Side-chain variants of a nanobody modelled against an ArsC family transcriptional regulator

The starting design was a 120-residue nanobody (VHH) that sat against an ArsC family transcriptional regulator where a helix runs through a short loop into a strand. Structures and outcomes alike were computed, not measured, so every statement about binding is a prediction from a modelled interface.

Target sequence: MLTIYVIHNCDTCRKAIKALDASGHPYQVHDLRKDGVSAALLEHILERVPVMTLLNKRSTTWRNLSDADKSGVDTDDLDSNKVRSLLMANPTLIKRPLLDTGDEIRVGYRDGDYDNL

Starting design: QWQLVESGGGLVQAGGSLRLSCTASGFTFSTYYMAWYRQTAGNEREWVAFIRPDGKAIYAKSVKGRFTISRDNAKNTVYLQMNSLKPEDTAVYYCATGEGPRIDPGDQHWGQGTPVTVSS

In silico complex, binder last:
Amino acid sequence: MLTIYVIHNCDTCRKAIKALDASGHPYQVHDLRKDGVSAALLEHILERVPVMTLLNKRSTTWRNLSDADKSGVDTDDLDSNKVRSLLMANPTLIKRPLLDTGDEIRVGYRDGDYDNL
Amino acid sequence: QWQLVESGGGLVQAGGSLRLSCTASGFTFSTYYMAWYRQTAGNEREWVAFIRPDGKAIYAKSVKGRFTISRDNAKNTVYLQMNSLKPEDTAVYYCATGEGPRIDPGDQHWGQGTPVTVSS
């Protein structure tokens, strides 16, 4: 079972969904804003994706964070409680789309990335 | 308009086999994706197997190697051959259909279900 994590009005997410439709593999969609980011979901993602890979530092939300807020989030000395609280409160800090294949989580999408599903 | 009718459920001993059928009407069967789900009391429906219009089959890890999904487009029927059954396979089995591979529960048409009980 494939699960794709998206945010509404995301051009890259729409391209990824079109690629999944063409693949013919069964999949479910989880919208990180509408369906939310539970602690359990986030723990599942962070076990498979390093925080520094997961962070969307190009977001306005990230740019507006103070240095104190970023401490323990974008370094090797991670504060796991702070990471979870920040990402649950701010889904736009999560790179999208994310594709959970059951074996791995793939981050982002470029044309052709789902050809080997 | 859409109608899916499951059959073939029953009581079977562990290690046994059972073949489920789902007959469809009210849509162009040959262009639709077909799936089997199952549900135990108190749990959400669990996806079991999926078959594309071209006949390619995809299975949940828990049933791969034991269950086989197939389709006969001339008969508007999808099948689930269940071999090496275990007590854990006890559930109500549902047939489902959709236009594409997206399987969000709210967008699918479901049959009424056929109960399967596997005794030890």
């Amino acid at each position: 079972m494939l699960t794709i994590y998206v945010i509404h009005n995301c051009d890259t997410c729409r391209k990824a969904i079109k690629a999944l439709d063409a693949s013919g593999h069964p999949y479910q969609v989880h919208d990180l804003r509408k369906d939310g980011v539970s602690a359990a979901l986030l723990e599942h993602i962070l076990e498979r994706v390093p925080v520094m890979t997961l962070l969307n530092k190009r977001s306005t939300t990230w740019r507006n964070l103070s240095d104190a807020d970023k401490s323990g989030v974008d370094t090797d000395d991670l504060d796991s409680n702070k990471v979870r609280s920040l990402l649950m409160a701010n889904p736009t800090l999560i790179k999208r789309p994310l594709l959970d294949t059951g074996d791995e989580i793939r981050v982002g999408y470029r044309d052709g990335d789902y050809d080997n599903l | 308009q859409w109608q899916l009718v499951e059959s073939g459920g029953g009581l079977v001993q562990a290690g046994g086999s059972l073949r489920l059928s789902c007959t469809a009407s009210g849509f162009t069967f040959s262009t639709y994706y077909m799936a089997w789900y199952r549900q135990t009391a108190g749990n959400e429906r669990e996806w079991v197997a999926f078959i594309r219009p071209d006949g390619k089959a995809i299975y949940a890890k828990s049933v791969k190697g034991r269950f086989t999904i197939s389709r006969d487009n001339a008969k508007n029927t999808v099948y689930l051959q269940m071999n090496s059954l275990k007590p854990e396979d006890t559930a109500v089995y549902y047939c489902a259909t959709g236009e594409g591979p997206r399987i969000d529960p709210g967008d699918q048409h479901w049959g009424q279900g056929t109960p399967v009980t596997v005794s030890s």

Numbering is sequential along each chain and follows no antibody scheme. The binder's CDR3 lay along the target strand, with P101 and I103 both making backbone-to-backbone hydrogen bonds to target Y27. Binder R102 rested on target Y27 and V29, and binder D104 hydrogen-bonded to the V29 backbone. In the adjoining loop, target P26 was surrounded by binder W47, F50, I58 and I103, while target G24 met binder Y33, R52 and P101. Each trial was made from, and compared with, the current lead, initially this design.

Trial 1. The swap R102V put a short, branched side chain in place of the CDR3 arginine that lay against target Y27 and V29. Predicted binding was weaker. The variant could not be placed reliably on the target, so its contacts were unknown, but valine may have lacked the reach to cover both residues.

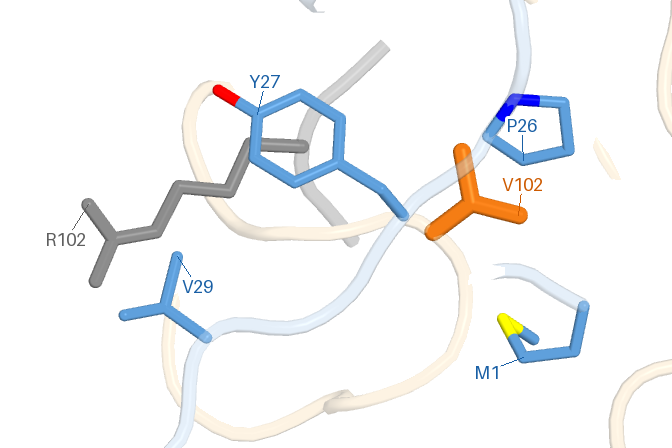
R102V overlaid on the earlier pose near target M1, P26, Y27 and V29, with the old side chain gray, the new one orange and target residues blue. The close-ups each come from a single predicted structure, whose polar contacts are dashed; the discussion ignores those that don't recur across predictions.

Trial 2. R52I, I58L and R102G were made together. In CDR2, R52 had touched target G24 and I58 target P26, while R102 had covered target Y27 and V29. The set was predicted to be harmful, and no dependable pose emerged. Glycine removes a side chain and loosens the backbone, but its effect could not be separated from the CDR2 swaps.

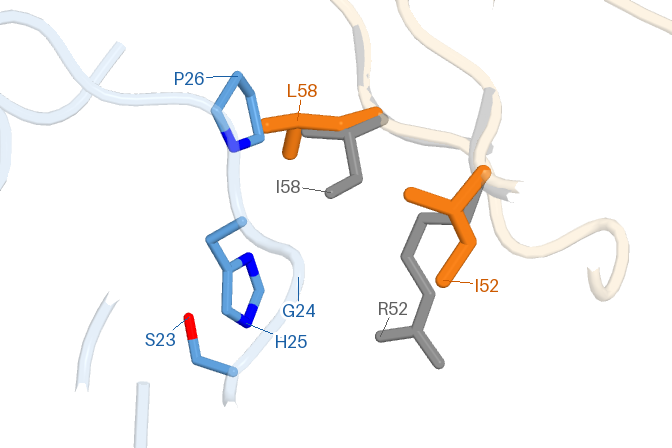
I58L and R52I overlaid on the earlier pose beside target S23, G24, H25 and P26.

Trial 3. K56H, R102M and D104L altered a lysine that grazed target H25, the arginine on target Y27 and V29, and the aspartate bonded to the V29 backbone. Together they were expected to reduce affinity. The binding geometry was left uncertain. Leucine's side chain cannot form the aspartate's hydrogen bond, which was one possible cost among several.

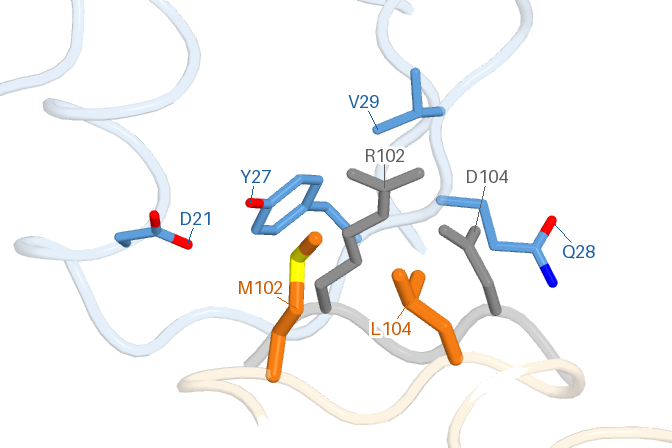
D104L and R102M on the earlier pose, with target D21, Y27, Q28 and V29.

Trial 4. I103V trimmed one carbon from a CDR3 residue that touched target M1, P26 and Q28. The swap was predicted to be harmless but brought no gain, and it was not carried forward. Valine kept the M1 contact and the backbone bond to target Y27, while losing P26 and Q28. Binder Y33 and P101 also lost touch with target G24 and H25, respectively. A new salt bridge between binder K61 and target D103 may have offset these losses.

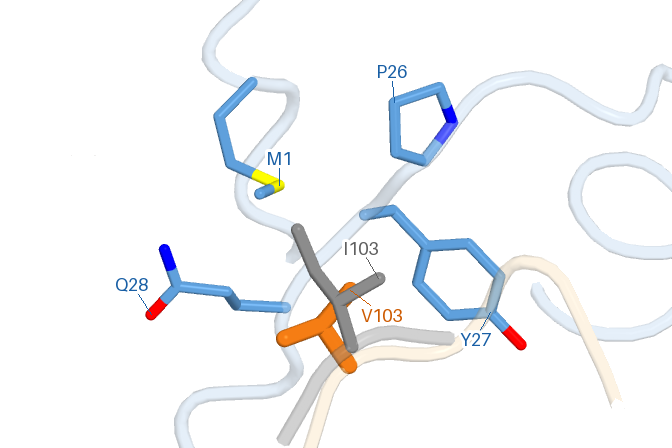
I103V with target M1, P26, Y27 and Q28.

Trial 5. R102P placed proline where arginine had leaned on target Y27 and V29. Predicted affinity was lower, and the model settled on no clear arrangement. Proline offers little reach and restricts the backbone, which may have mattered between two binder residues that both bonded to target Y27.

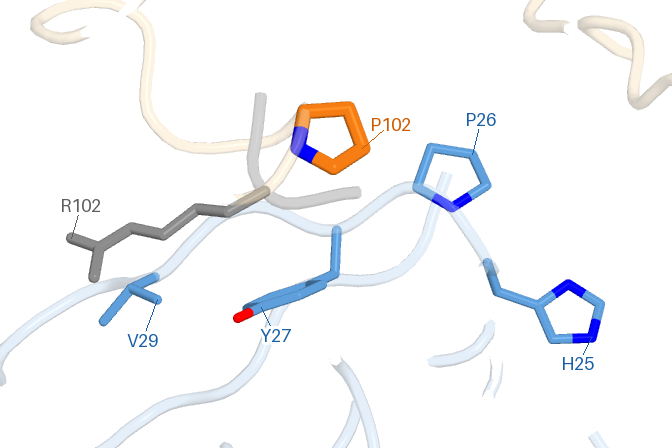
R102P on the earlier pose, near target H25, P26, Y27 and V29.

Trial 6. R102L exchanged the same arginine, on target Y27 and V29, for a medium-sized hydrophobic residue. The modelled interface deteriorated, leaving no trustworthy contacts to inspect. Leucine would ordinarily suit tyrosine and valine neighbours, so the result suggested that hydrophobicity alone did not replace arginine's length or charged tip.

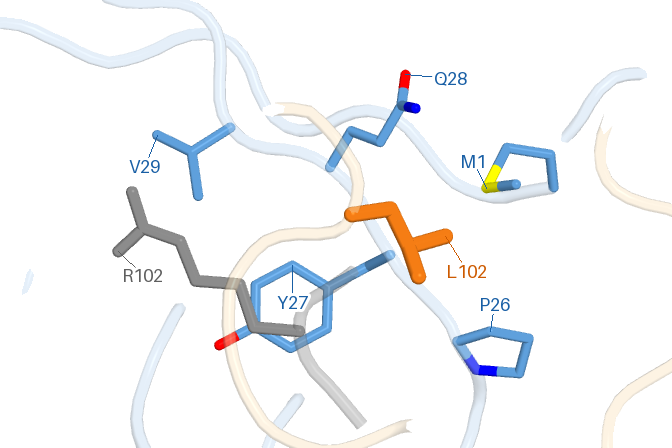
R102L on the earlier pose, beside target M1 and P26 through V29.

Trial 7. K56T and I58A shortened the binder side chains beside target H25 and P26, and R102E reversed the charge over target Y27 and V29. Predicted binding weakened, with no reliable placement of the nanobody. Reduced cover of P26 and the charge reversal were both plausible causes, though neither was isolated.

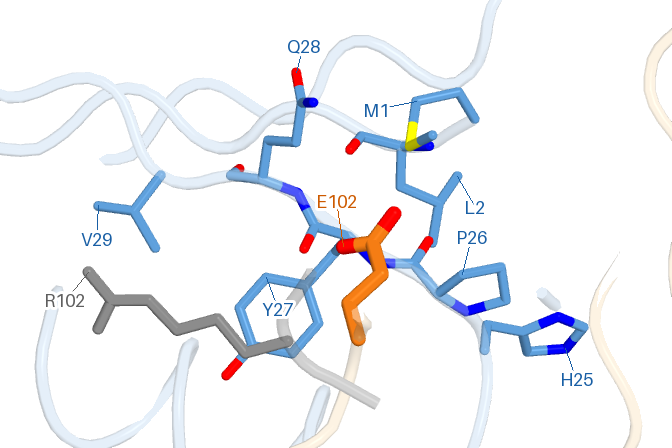
R102E on the earlier pose, with target M1, L2 and H25 through V29.

Trial 8. This trial combined R52E, P101D and R102F. The arginines had touched target G24 (R52) and target Y27 and V29 (R102), and the proline had nestled among target D21, G24, H25 and Y27. The combination was predicted to be harmful, and its pose was unresolved. Aspartate near target D21 might have been repelled, but any of the swaps could have contributed.

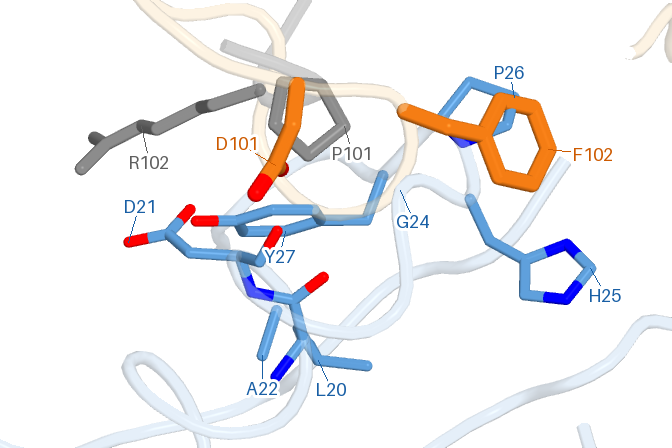
P101D and R102F on the earlier pose, near target D21, G24, H25 and Y27.

Trial 9. D104E lengthened by one methylene the acidic side chain that bonded to the backbone of target V29. The modelled interface improved, and the variant became the current lead. Glutamate retained the hydrogen bond and also lay against target Q28, although binder Y33 lost contact with target G24. The added packing may have accounted for the gain in this setting.

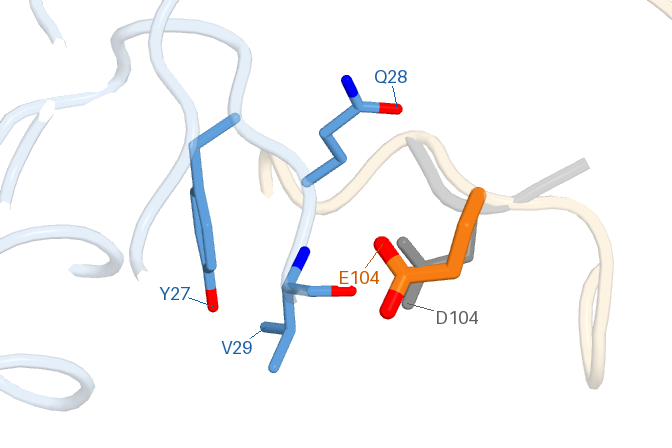
D104E with target Y27, Q28 and V29.

Trial 10. R102M, now made alone, substituted a long, flexible, neutral side chain for the arginine on target Y27 and V29. Predicted affinity was far lower than for the current lead, and no convincing pose was found. Because methionine roughly mimics arginine's stalk, the result pointed to a role for the guanidinium tip, a group that can interact favorably with tyrosine rings.

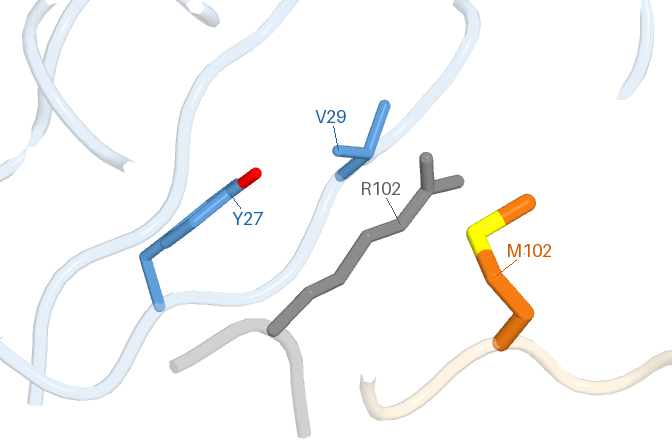
R102M on the earlier pose, against target Y27 and V29.

Trial 11. I58Y, G100T and Q108L were introduced together. Binder I58 had touched target P26, whereas G100 and Q108 in CDR3 had made no consistent contact. The set was expected to enhance affinity, and all three swaps entered the current lead. Y58 spanned target H25 and P26, T100 met target D21, and L108 still had no steady partner. Binder R52 gained a hydrogen bond to the target S23 backbone, while binder W47 and I103 drew away from target P26 and Q28, respectively. Wider coverage of the loop and helix end probably helped, but no single swap could be credited.

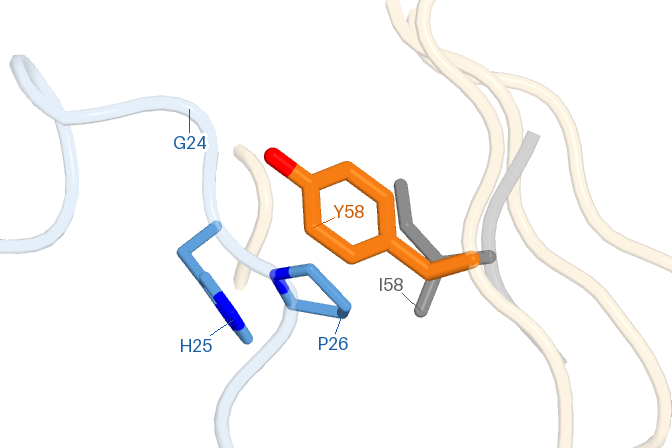
I58Y with target G24, H25 and P26.

Trial 12. The swaps were Y33N, R52Y and I103V. Binder Y33 had touched target G24, a contact that came and went between models. R52 had met target G24 and bonded to the S23 backbone, and I103 had touched target M1 and P26 while pairing with Y27. Predicted binding was much weaker, and the complex lacked a well-defined pose. Since I103V alone had been neutral in an earlier background, suspicion fell on the other swaps, including the removal of the arginine that bonded to target S23.

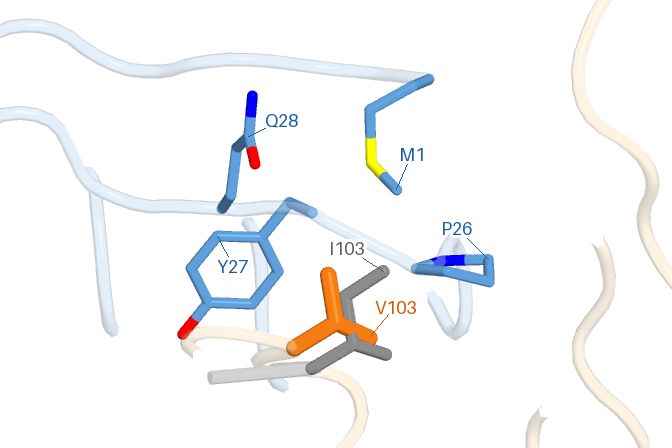
I103V beside target M1, P26, Y27 and Q28.

Trial 13. T100M replaced the small polar residue on target D21 with a longer, nonpolar one. The modelled interface deteriorated sharply. Methionine found no stable contact, and packing was also lost between binder R52 and target G24 and between binder E104 and target Q28. Glycine had also lacked the D21 contact in earlier leads, so methionine's bulk may have done additional harm by shifting the nanobody.

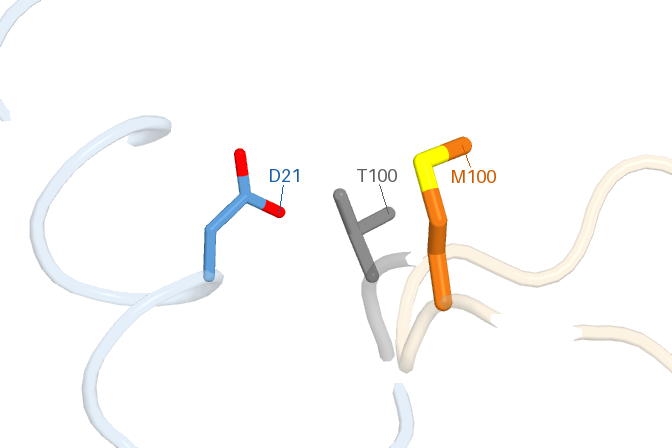
T100M with target D21.

Trial 14. P101S removed the ring that fitted among target D21, G24, H25 and Y27. The swap was expected to reduce affinity. Serine stayed against G24 and H25, kept the backbone bond to Y27 and added a hydrogen bond to the H25 backbone, but no longer packed against D21 or Y27. The new bond apparently did not repay the loss of proline's shape and rigidity.

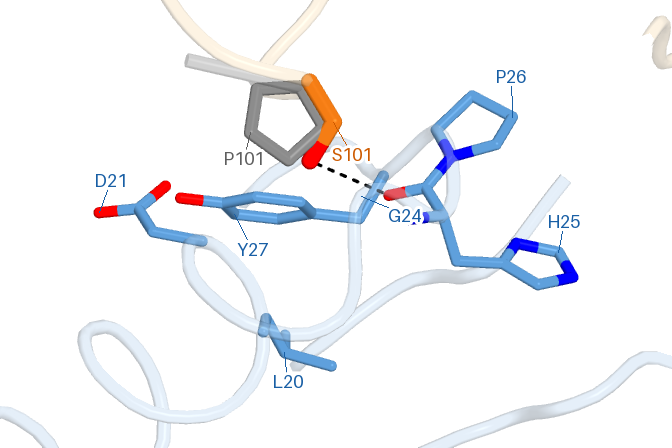
P101S among target D21, G24, H25 and Y27.

Trial 15. Y58D put a short acid in place of the aromatic ring lying over target H25 and P26. Predicted affinity fell steeply. Aspartate reached only P26. Isoleucine had also touched only P26, so the penalty probably reflected a charge placed against nonpolar proline as well as the lost H25 contact.

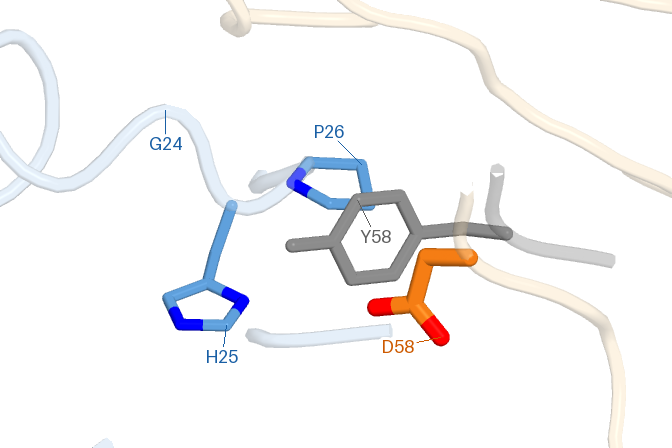
Y58D with target G24, H25 and P26.

Trial 16. E104D restored aspartate where glutamate had touched target Q28 and bonded to the V29 backbone. The swap was predicted to be helpful and was carried into the current lead. Aspartate now made both interactions, so the contacts did not explain the gain. Read alongside trial 9, the result suggested that the preferred length depended on the surrounding residues, which had changed in trial 11.

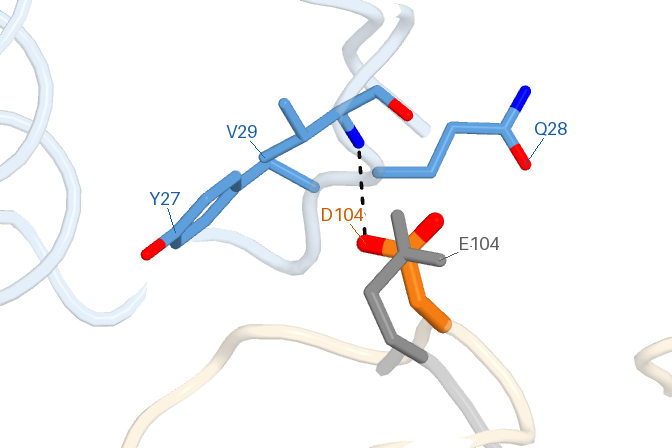
E104D with target Y27, Q28 and V29.

Trial 17. R102Y set an aromatic ring in place of the arginine on target Y27 and V29. Predicted binding was far weaker, and the variant could not be positioned with confidence. A large side chain with a polar end was apparently insufficient, consistent with a need for arginine's combination of reach, flexibility and positive charge.

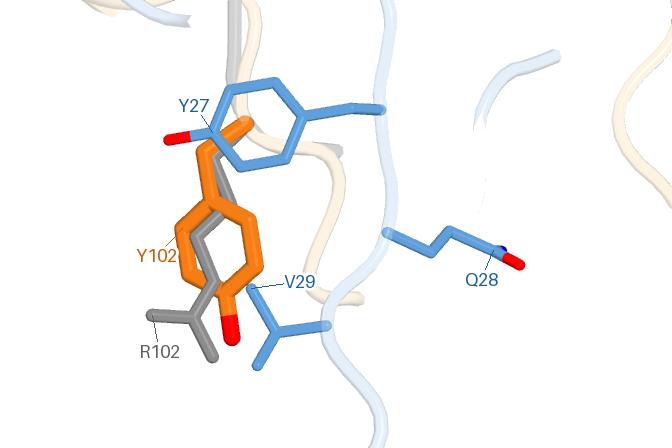
R102Y on the earlier pose, beside target Y27, Q28 and V29.

The best design overall came from trial 16. It differed from the start by I58Y, G100T and Q108L, its predicted binding was far stronger, and its interface was modelled with confidence.

Final design: QWQLVESGGGLVQAGGSLRLSCTASGFTFSTYYMAWYRQTAGNEREWVAFIRPDGKAYYAKSVKGRFTISRDNAKNTVYLQMNSLKPEDTAVYYCATGETPRIDPGDLHWGQGTPVTVSS

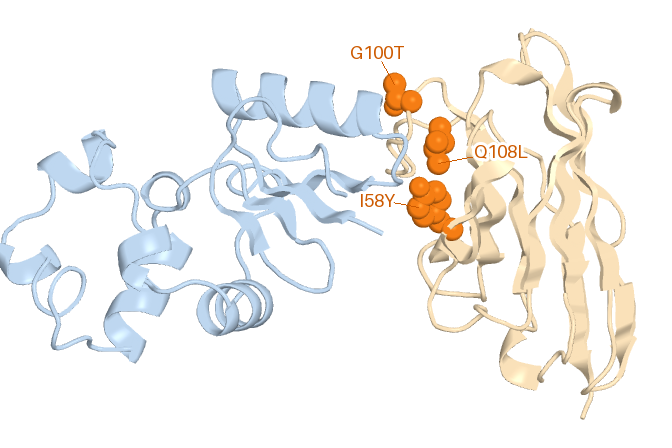
The whole final complex, with the target pale blue, the binder pale orange and side chains that differ from the start as orange spheres.

Against this target, the predictions favored a CDR3 that paired with the backbone of target Y27 through binder positions 101 and 103. Proline suited 101, and 103 accepted isoleucine or, in the starting background, valine. Between them, arginine was preferred over target Y27 and V29, and every variant lacking R102 fared worse. An acid at binder 104 bonded to the target V29 backbone, with aspartate favored in the final setting.

Around the target's loop and helix end, the favored design had aromatic F50 and Y58 on target P26, with Y58 extending to H25. It also placed R52 at target S23 and G24, compact T100 at target D21, and W47 at target M1, although W47 and F50 were never varied. The predictions argued against replacing binder R102, trading the P101 ring for serine, putting an acid at 58, or placing a long side chain such as methionine at 100.